Engineer: The target is a cystatin kininogen-type domain of rat kininogen-1: CNDESLFQAVDTALKKYNAGLKSGNQFVLYQVTEGTKKDGSKTFYSFKYQIKEGNCSVQSGFAWQDCDFKDAEEAATGECTATLEKRRNNKFSIATQICNITPGK

The starting nanobody, numbered sequentially along its chain, is: EVQLVESGGGLVQAGGSLRLSCAASGFAFAFANVGWYRQAPGKQRVVVASIVDYFKTDYPDSVKGRFTISRDNAKNTVYLQMNSLKPEDTAVYYCAKLFIDDYEPSHWGQGTQVTVSS

Here is the predicted structure of the unmutated complex.
């Protein structure tokens, strides 16, 4: 799915995930592995995405797009599944999001 | 690590065309802001094309209508199509990854020389 809204949904999901972290480094998107769109009276985007620990503190003020990956052997990794509802003006509400994190060495 | 590798530069006669390519790695390419800059001898590096906010393109007046930026997310590659080239377009062309909020360059490629002869 190459819908512009899918990119915006993934961005929203990861930004929300990072905003919930109290300490440590932000996670950075590695790839989106599955994505579907369901149109009806409401529009939902469901997707899976992989993340890796970046080199920016969660308190740095950087968006995840501006944060580089931490060294591969040291970086924590994650697998996330999310469903977001598309709202007006290209905004999204998170219906579900679960991330499973594997710590780095 | 972020890597940007430009190719496609060369010598071309005025009025001609070139297509530059920039192979990107080390970041989520489809979600990044990217741009093309150029630096003529003795001058500052200046923007000639950008893609920001996923799909929004922008060009300075000096190249608008002649240059087109595009990207292929499947190949992690950004392109600059340069048409109707002029001698004043002679420069080293650089690909850049841009910060998401202020669109300033955060990472640069090595550059590729474009020379436009009269």
């Amino acid at each position: 799915c190459n819908d512009e809204s899918l990119f915006q949904a993934v961005d929203t999901a990861l930004k929300k995930y990072n905003a919930g972290l109290k300490s440590g480094n932000q996670f950075v998107l590695y790839q989106v592995t599955e994505g579907t769109k369901k149109d009806g009276s409401k529009t939902f985007y469901s997707f899976k995405y992989q993340i890796k620990e970046g080199n920016c503190s969660v308190q740095s003020g950087f968006a995840w797009q501006d944060c580089d990956f931490k060294d591969a052997e040291e970086a924590a990794t994650g697998e996330c599944t999310a469903t977001l509802e598309k709202r007006r003006n290209n905004k999204f509400s998170i219906a579900t999001q679960i991330c499973n994190i594997t710590p780095g060495k | 690590e972020v890597q940007l590798v430009e190719s496609g530069g060369g010598l071309v006669q005025a009025g001609g065309s070139l297509r530059l390519s920039c192979a990107a790695s080390g970041f989520a390419f489809a979600f990044a802001n990217v741009g093309w800059y150029r630096q003529a001898p003795g001058k500052q590096r200046v923007v000639v094309a950008s893609i920001v906010d996923y799909f929004k393109t922008d060009y300075p007046d000096s190249v608008k209508g002649r240059f087109t930026i595009s990207r292929d997310n499947a190949k992690n590659t950004v392109y600059l199509q340069m048409n109707s080239l002029k001698p004043e377009d002679t420069a080293v062309y650089y690909c850049a990854k841009l910060f998401i909020d202020d669109y300033e360059p955060s990472h640069w490629g090595q550059g590729t020389q474009v020379t436009v002869s009269s």

Analyst: All structures and outcomes here are model-based predictions, untested by experiment.

Engineer: Does F27R, in the binder's CDR1, raise, lower or preserve binding?

Analyst: It lowers predicted binding slightly, so the starting design remains the incumbent. Neither version has a reliable pose, so no contact explains the cost of trading a ring for a positive charge.

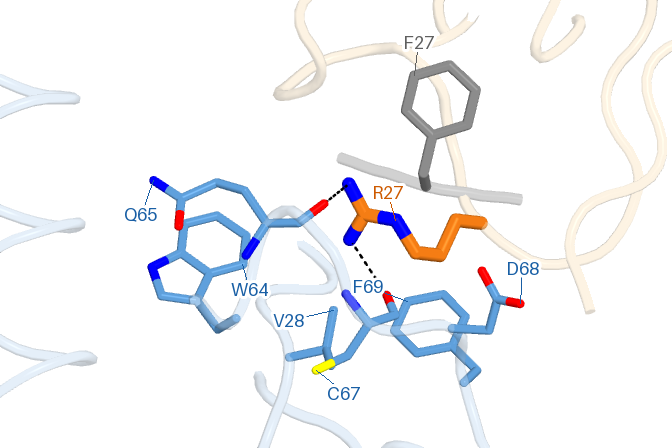
F27R with target Val28, Trp64, Gln65, Cys67, Asp68 and Phe69, showing the old side chain in gray, the new in orange and target residues in blue. In every panel, a dashed line is a polar contact in that particular model; the text goes by what most predictions agree on, which may be fewer bonds.

Engineer: Is it true that the CDR1 mutant G26L binds more poorly than the incumbent?

Analyst: No, predicted binding is comparable, and the incumbent stays. With either flexible glycine or bulkier leucine, the binder's placement is uncertain.

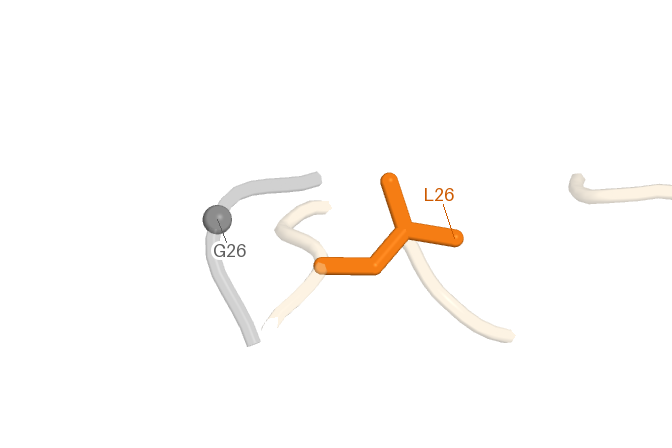
G26L, with no target residue near enough to draw.

Engineer: Does F55D, in CDR2, push affinity up or down?

Analyst: Up, in the predictions, and this mutant becomes the incumbent. A credible pose now appears, with binder Asp55 against target Glu4. Two neighbouring negative charges should repel, so this contact doesn't explain the gain.

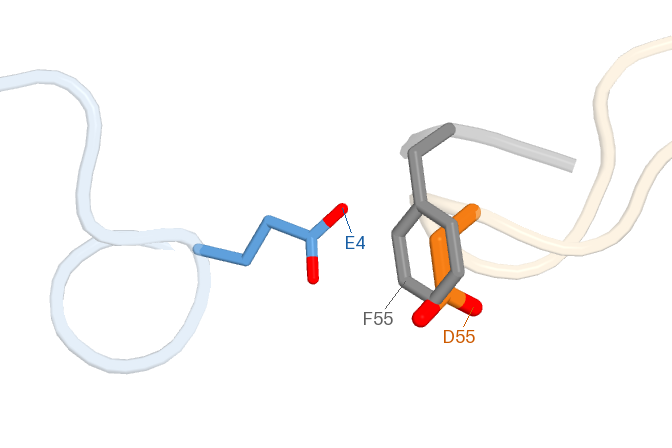
F55D with target Glu4.

Engineer: Is the binder improved by D55R at that same position?

Analyst: It appears not; predicted binding worsens greatly, so Asp55 stays. Arginine might seem a natural partner for target Glu4, yet the binder no longer has a dependable pose. Aspartate outperforms two larger residues here, so size may matter, but that is only an inference.

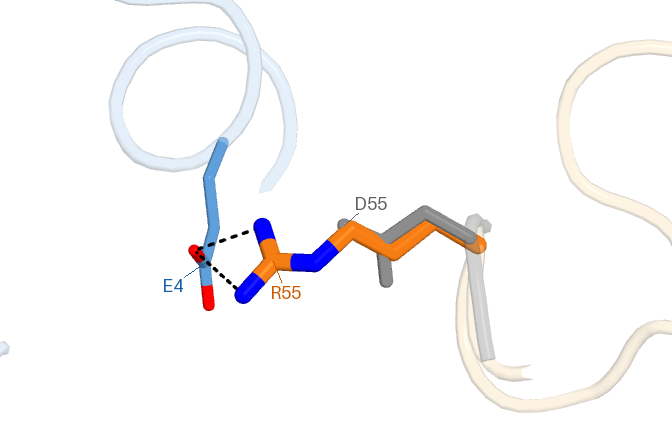
D55R with target Glu4, the old binder laid onto the new pose.

Engineer: I need a binder at least as good as the incumbent. Does F99Y, in CDR3, clear that bar?

Analyst: No, it is predicted to fall far short, and Phe99 stays. The binder's phenylalanine rests against target Asp66, whereas the tyrosine mutant cannot be placed reliably. The added hydroxyl may be hard to accommodate, though no contact shows why.

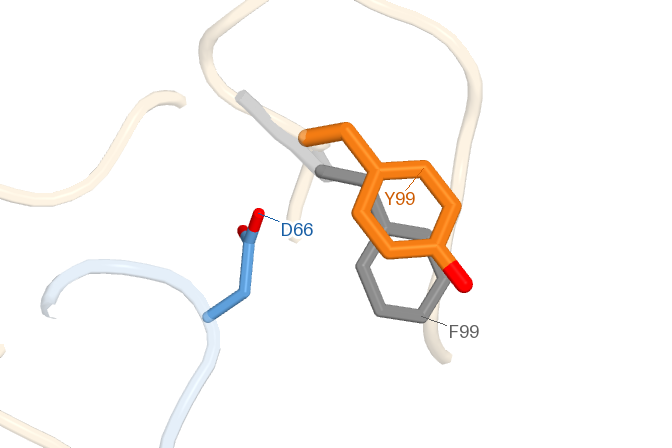
F99Y with target Asp66.

Engineer: Does F31M, in CDR1, improve binding?

Analyst: No, it makes predicted binding much worse and is dropped. Binder Phe31 sits in a hydrophobic patch formed by target Phe7, Val10, Leu29, Val32 and Trp64. Methionine is also nonpolar but yields no trustworthy pose, suggesting that a flexible chain cannot replace the broad, rigid ring.

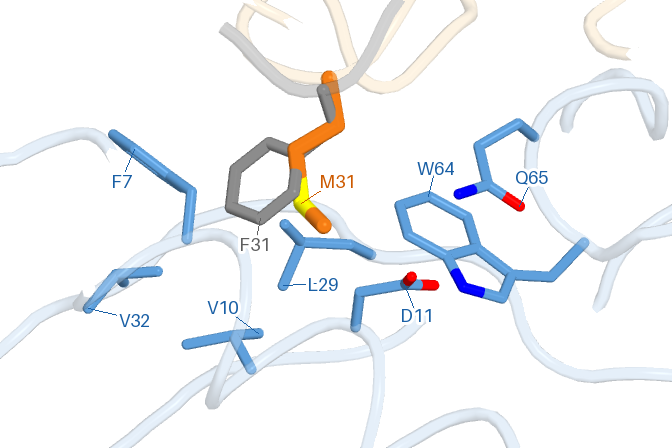
F31M with target Phe7, Val10, Asp11, Leu29, Val32, Trp64 and Gln65.

Engineer: Does F31E raise, lower or preserve binding?

Analyst: It lowers predicted binding sharply, so Phe31 stays. The ring's packing again gives way to an uncertain pose. Burying a carboxylate in that nonpolar patch would probably cost it its surrounding water with little in return.

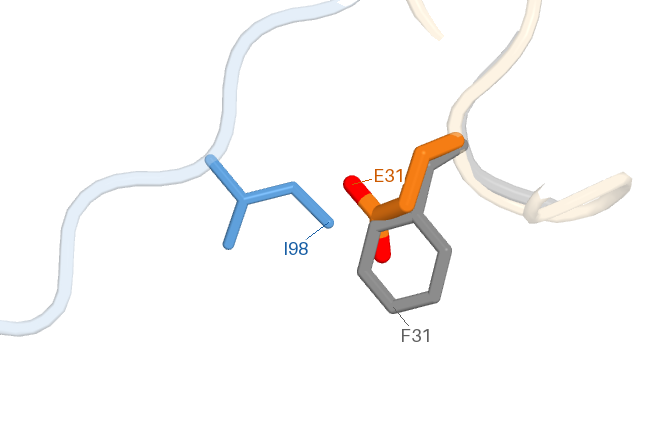
F31E with target Ile98, the old binder laid onto the new pose.

Engineer: My colleague thinks the CDR1 mutant A28L binds more poorly than the incumbent. Is that so?

Analyst: No, it is predicted to bind far more strongly and becomes the incumbent. Binder Ala28 touches only target Trp64, while leucine also reaches target Leu29, plausibly covering more of the hydrophobic patch. Elsewhere, binder Asp55 leaves the like-charged target Glu4, which may help, and binder Lys97 loses a hydrogen bond to the backbone of target Gln65.

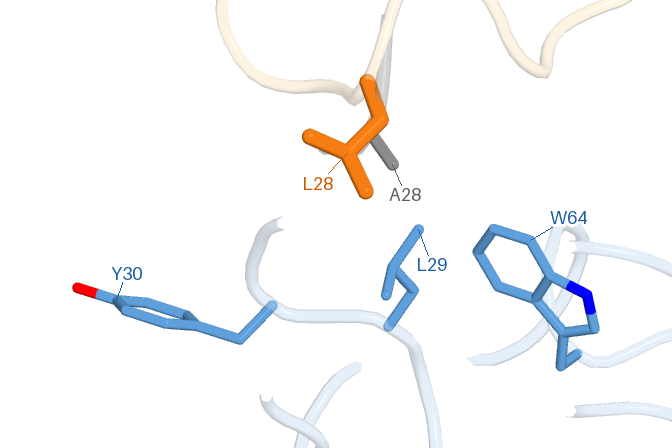
A28L with target Leu29, Tyr30 and Trp64.

Engineer: Which way does F31Y push affinity?

Analyst: Down, by prediction, and the incumbent stands. Tyrosine keeps most of the ring's packing and gains a hydrogen bond from its backbone to target Gln65, but loses target Val32. Binder Tyr54 now touches target Glu4, and binder Asp55 is back near that like charge. The patch seems to prefer a ring without a polar hydroxyl.

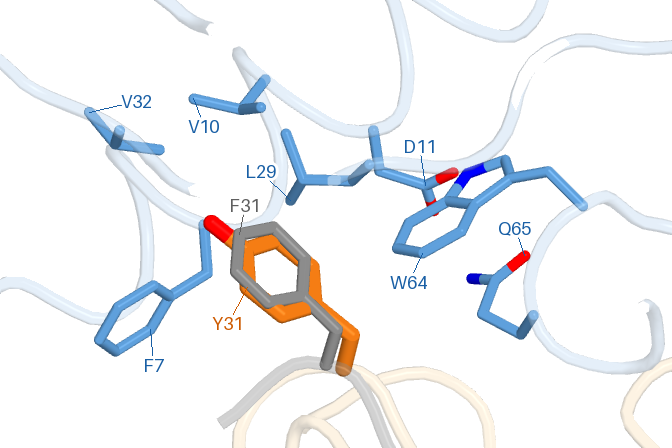
F31Y with target Phe7, Val10, Asp11, Leu29, Val32, Trp64 and Gln65.

Engineer: Is the binder improved by D101N, in CDR3?

Analyst: It appears so; predicted binding improves, making this the incumbent. Binder Asp101 lies near the negative target Asp66. Asparagine is similar in size but neutral, and hydrogen-bonds to the backbone of target Gly61. Relief of repulsion is a likely reason for the gain, which comes even though binder Phe31 loses touch with target Val32.

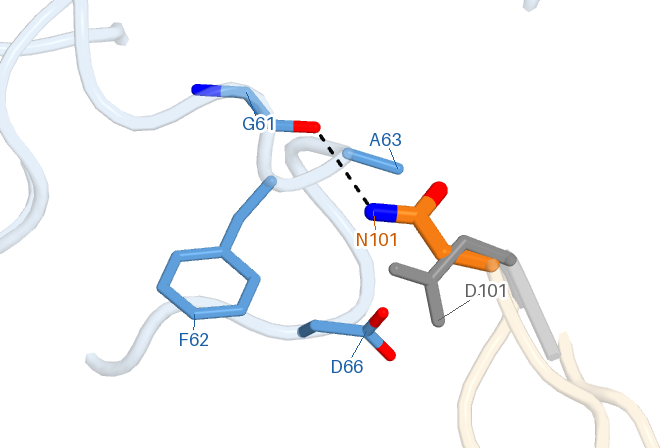
D101N with target Gly61, Phe62, Ala63 and Asp66.

Engineer: Is the CDR2 mutant Y54F at least as good as the incumbent?

Analyst: Yes, it roughly matches it in predicted binding, but doesn't replace it. Both rings lie against target Phe7, Gln8 and Asp11, though phenylalanine gives up the hydrogen bond to Asp11. Binder Arg71 loses its salt bridge to target Glu4, which binder Asp55 approaches again. Binder Phe31 may compensate, gaining contact with target Asp11 and a backbone hydrogen bond to target Gln65.

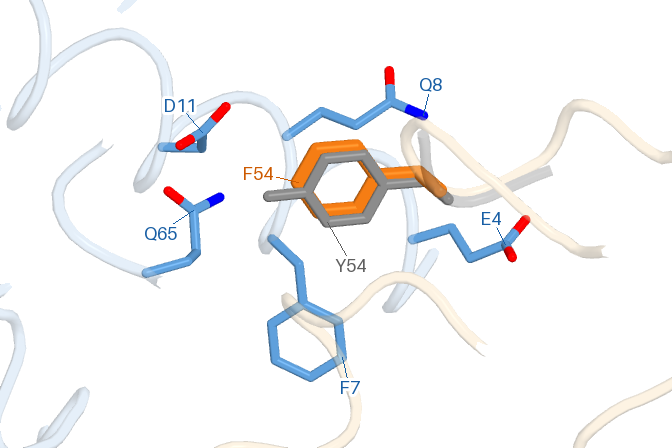
Y54F with target Glu4, Phe7, Gln8, Asp11 and Gln65.

Engineer: Does N101W improve binding?

Analyst: No, it is predicted to be roughly neutral, so Asn101 stays. Tryptophan trades the bond to target Gly61 for contact with target Phe62 and a hydrogen bond from its backbone to target Asp66. Binder Phe31 gains a backbone bond to target Gln65, while the binder's Arg71 salt bridge is lost. Two very different neutral residues fare alike, supporting the idea that shedding the negative charge is what counts.

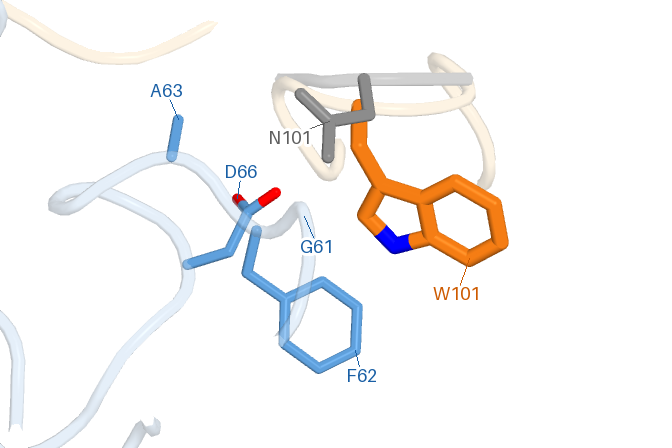
N101W with target Gly61, Phe62, Ala63 and Asp66.

Engineer: Does I100W, in CDR3, raise, lower or preserve binding?

Analyst: It raises predicted binding slightly and gives the new incumbent. Like isoleucine, tryptophan lies against target Ala63 and Gln65 and bonds through its backbone to target Asp66, although it no longer packs against that aspartate. Binder Phe31 regains target Val32, and binder Asn101 swaps its bond to target Gly61 for a backbone bond to Asp66. Binder Leu28 loses target Trp64, and binder Arg71 its salt bridge to target Glu4. No single contact clearly explains the small gain.

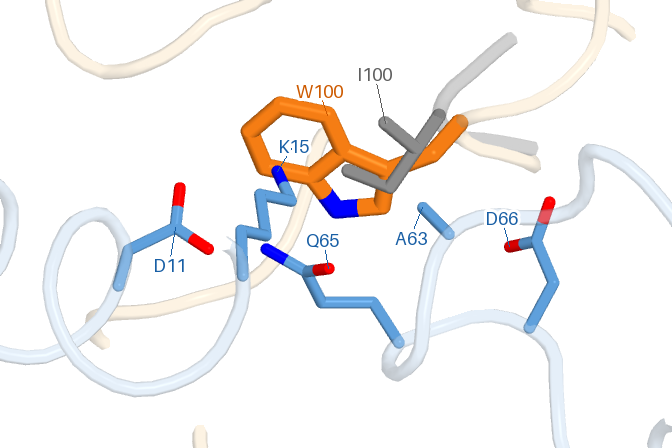
I100W with target Asp11, Lys15, Ala63, Gln65 and Asp66.

Engineer: Does the F99Q mutant bind more poorly than the incumbent, as my colleague thinks?

Analyst: No, predicted binding is comparable, and Phe99 stays. Glutamine only grazes target Asp66, where the ring rests against it. Binder Leu28 recovers target Trp64, binder Phe31 trades target Val32 for Asp11, and binder Asp55 loses a hydrogen bond to target Asn90. A ring seems dispensable here, so tyrosine's penalty in an earlier incumbent may reflect its extra length.

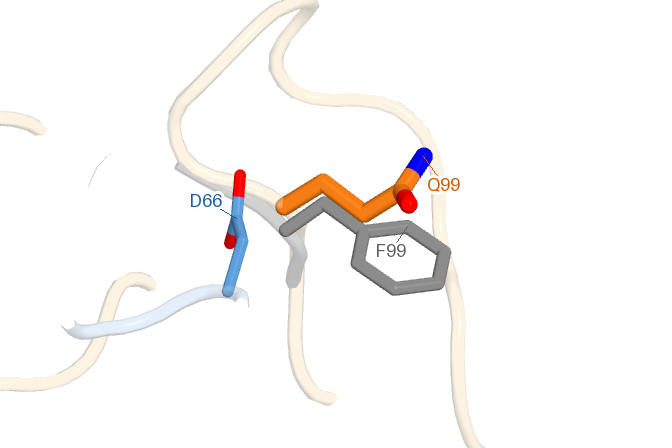
F99Q with target Asp66.

Engineer: Which design is best overall?

Analyst: The A28L/F55D/I100W/D101N mutant, with far better predicted binding than the start and a confidently modelled interface: EVQLVESGGGLVQAGGSLRLSCAASGFLFAFANVGWYRQAPGKQRVVVASIVDYDKTDYPDSVKGRFTISRDNAKNTVYLQMNSLKPEDTAVYYCAKLFWNDYEPSHWGQGTQVTVSS

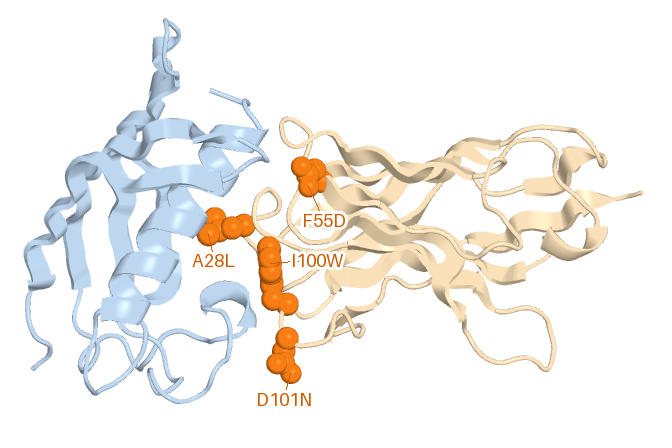
The whole final complex, with the target pale blue, the binder pale orange and side chains that differ from the start as orange spheres.

Engineer: What does this target want from a binder?

Analyst: The predictions favor nonpolar cover for the patch around target Phe7, Val10, Leu29, Val32 and Trp64, with phenylalanine at binder position 31 and leucine at 28. Binder Ala30 and framework Asn73 also touch target Phe7, though no edit probes them. At binder position 54, either tyrosine or phenylalanine suits the helix bearing target Phe7, Gln8 and Asp11. At 55, aspartate is favored and ends up hydrogen-bonded to target Asn90.

In CDR3, they favor a neutral residue at 101 and, slightly, tryptophan at 100, with both backbones bonding to target Asp66 in the best design. Position 99 accepts phenylalanine or glutamine. They disfavor methionine, glutamate or tyrosine at binder position 31, arginine or phenylalanine at 55, tyrosine at 99 and aspartate at 101.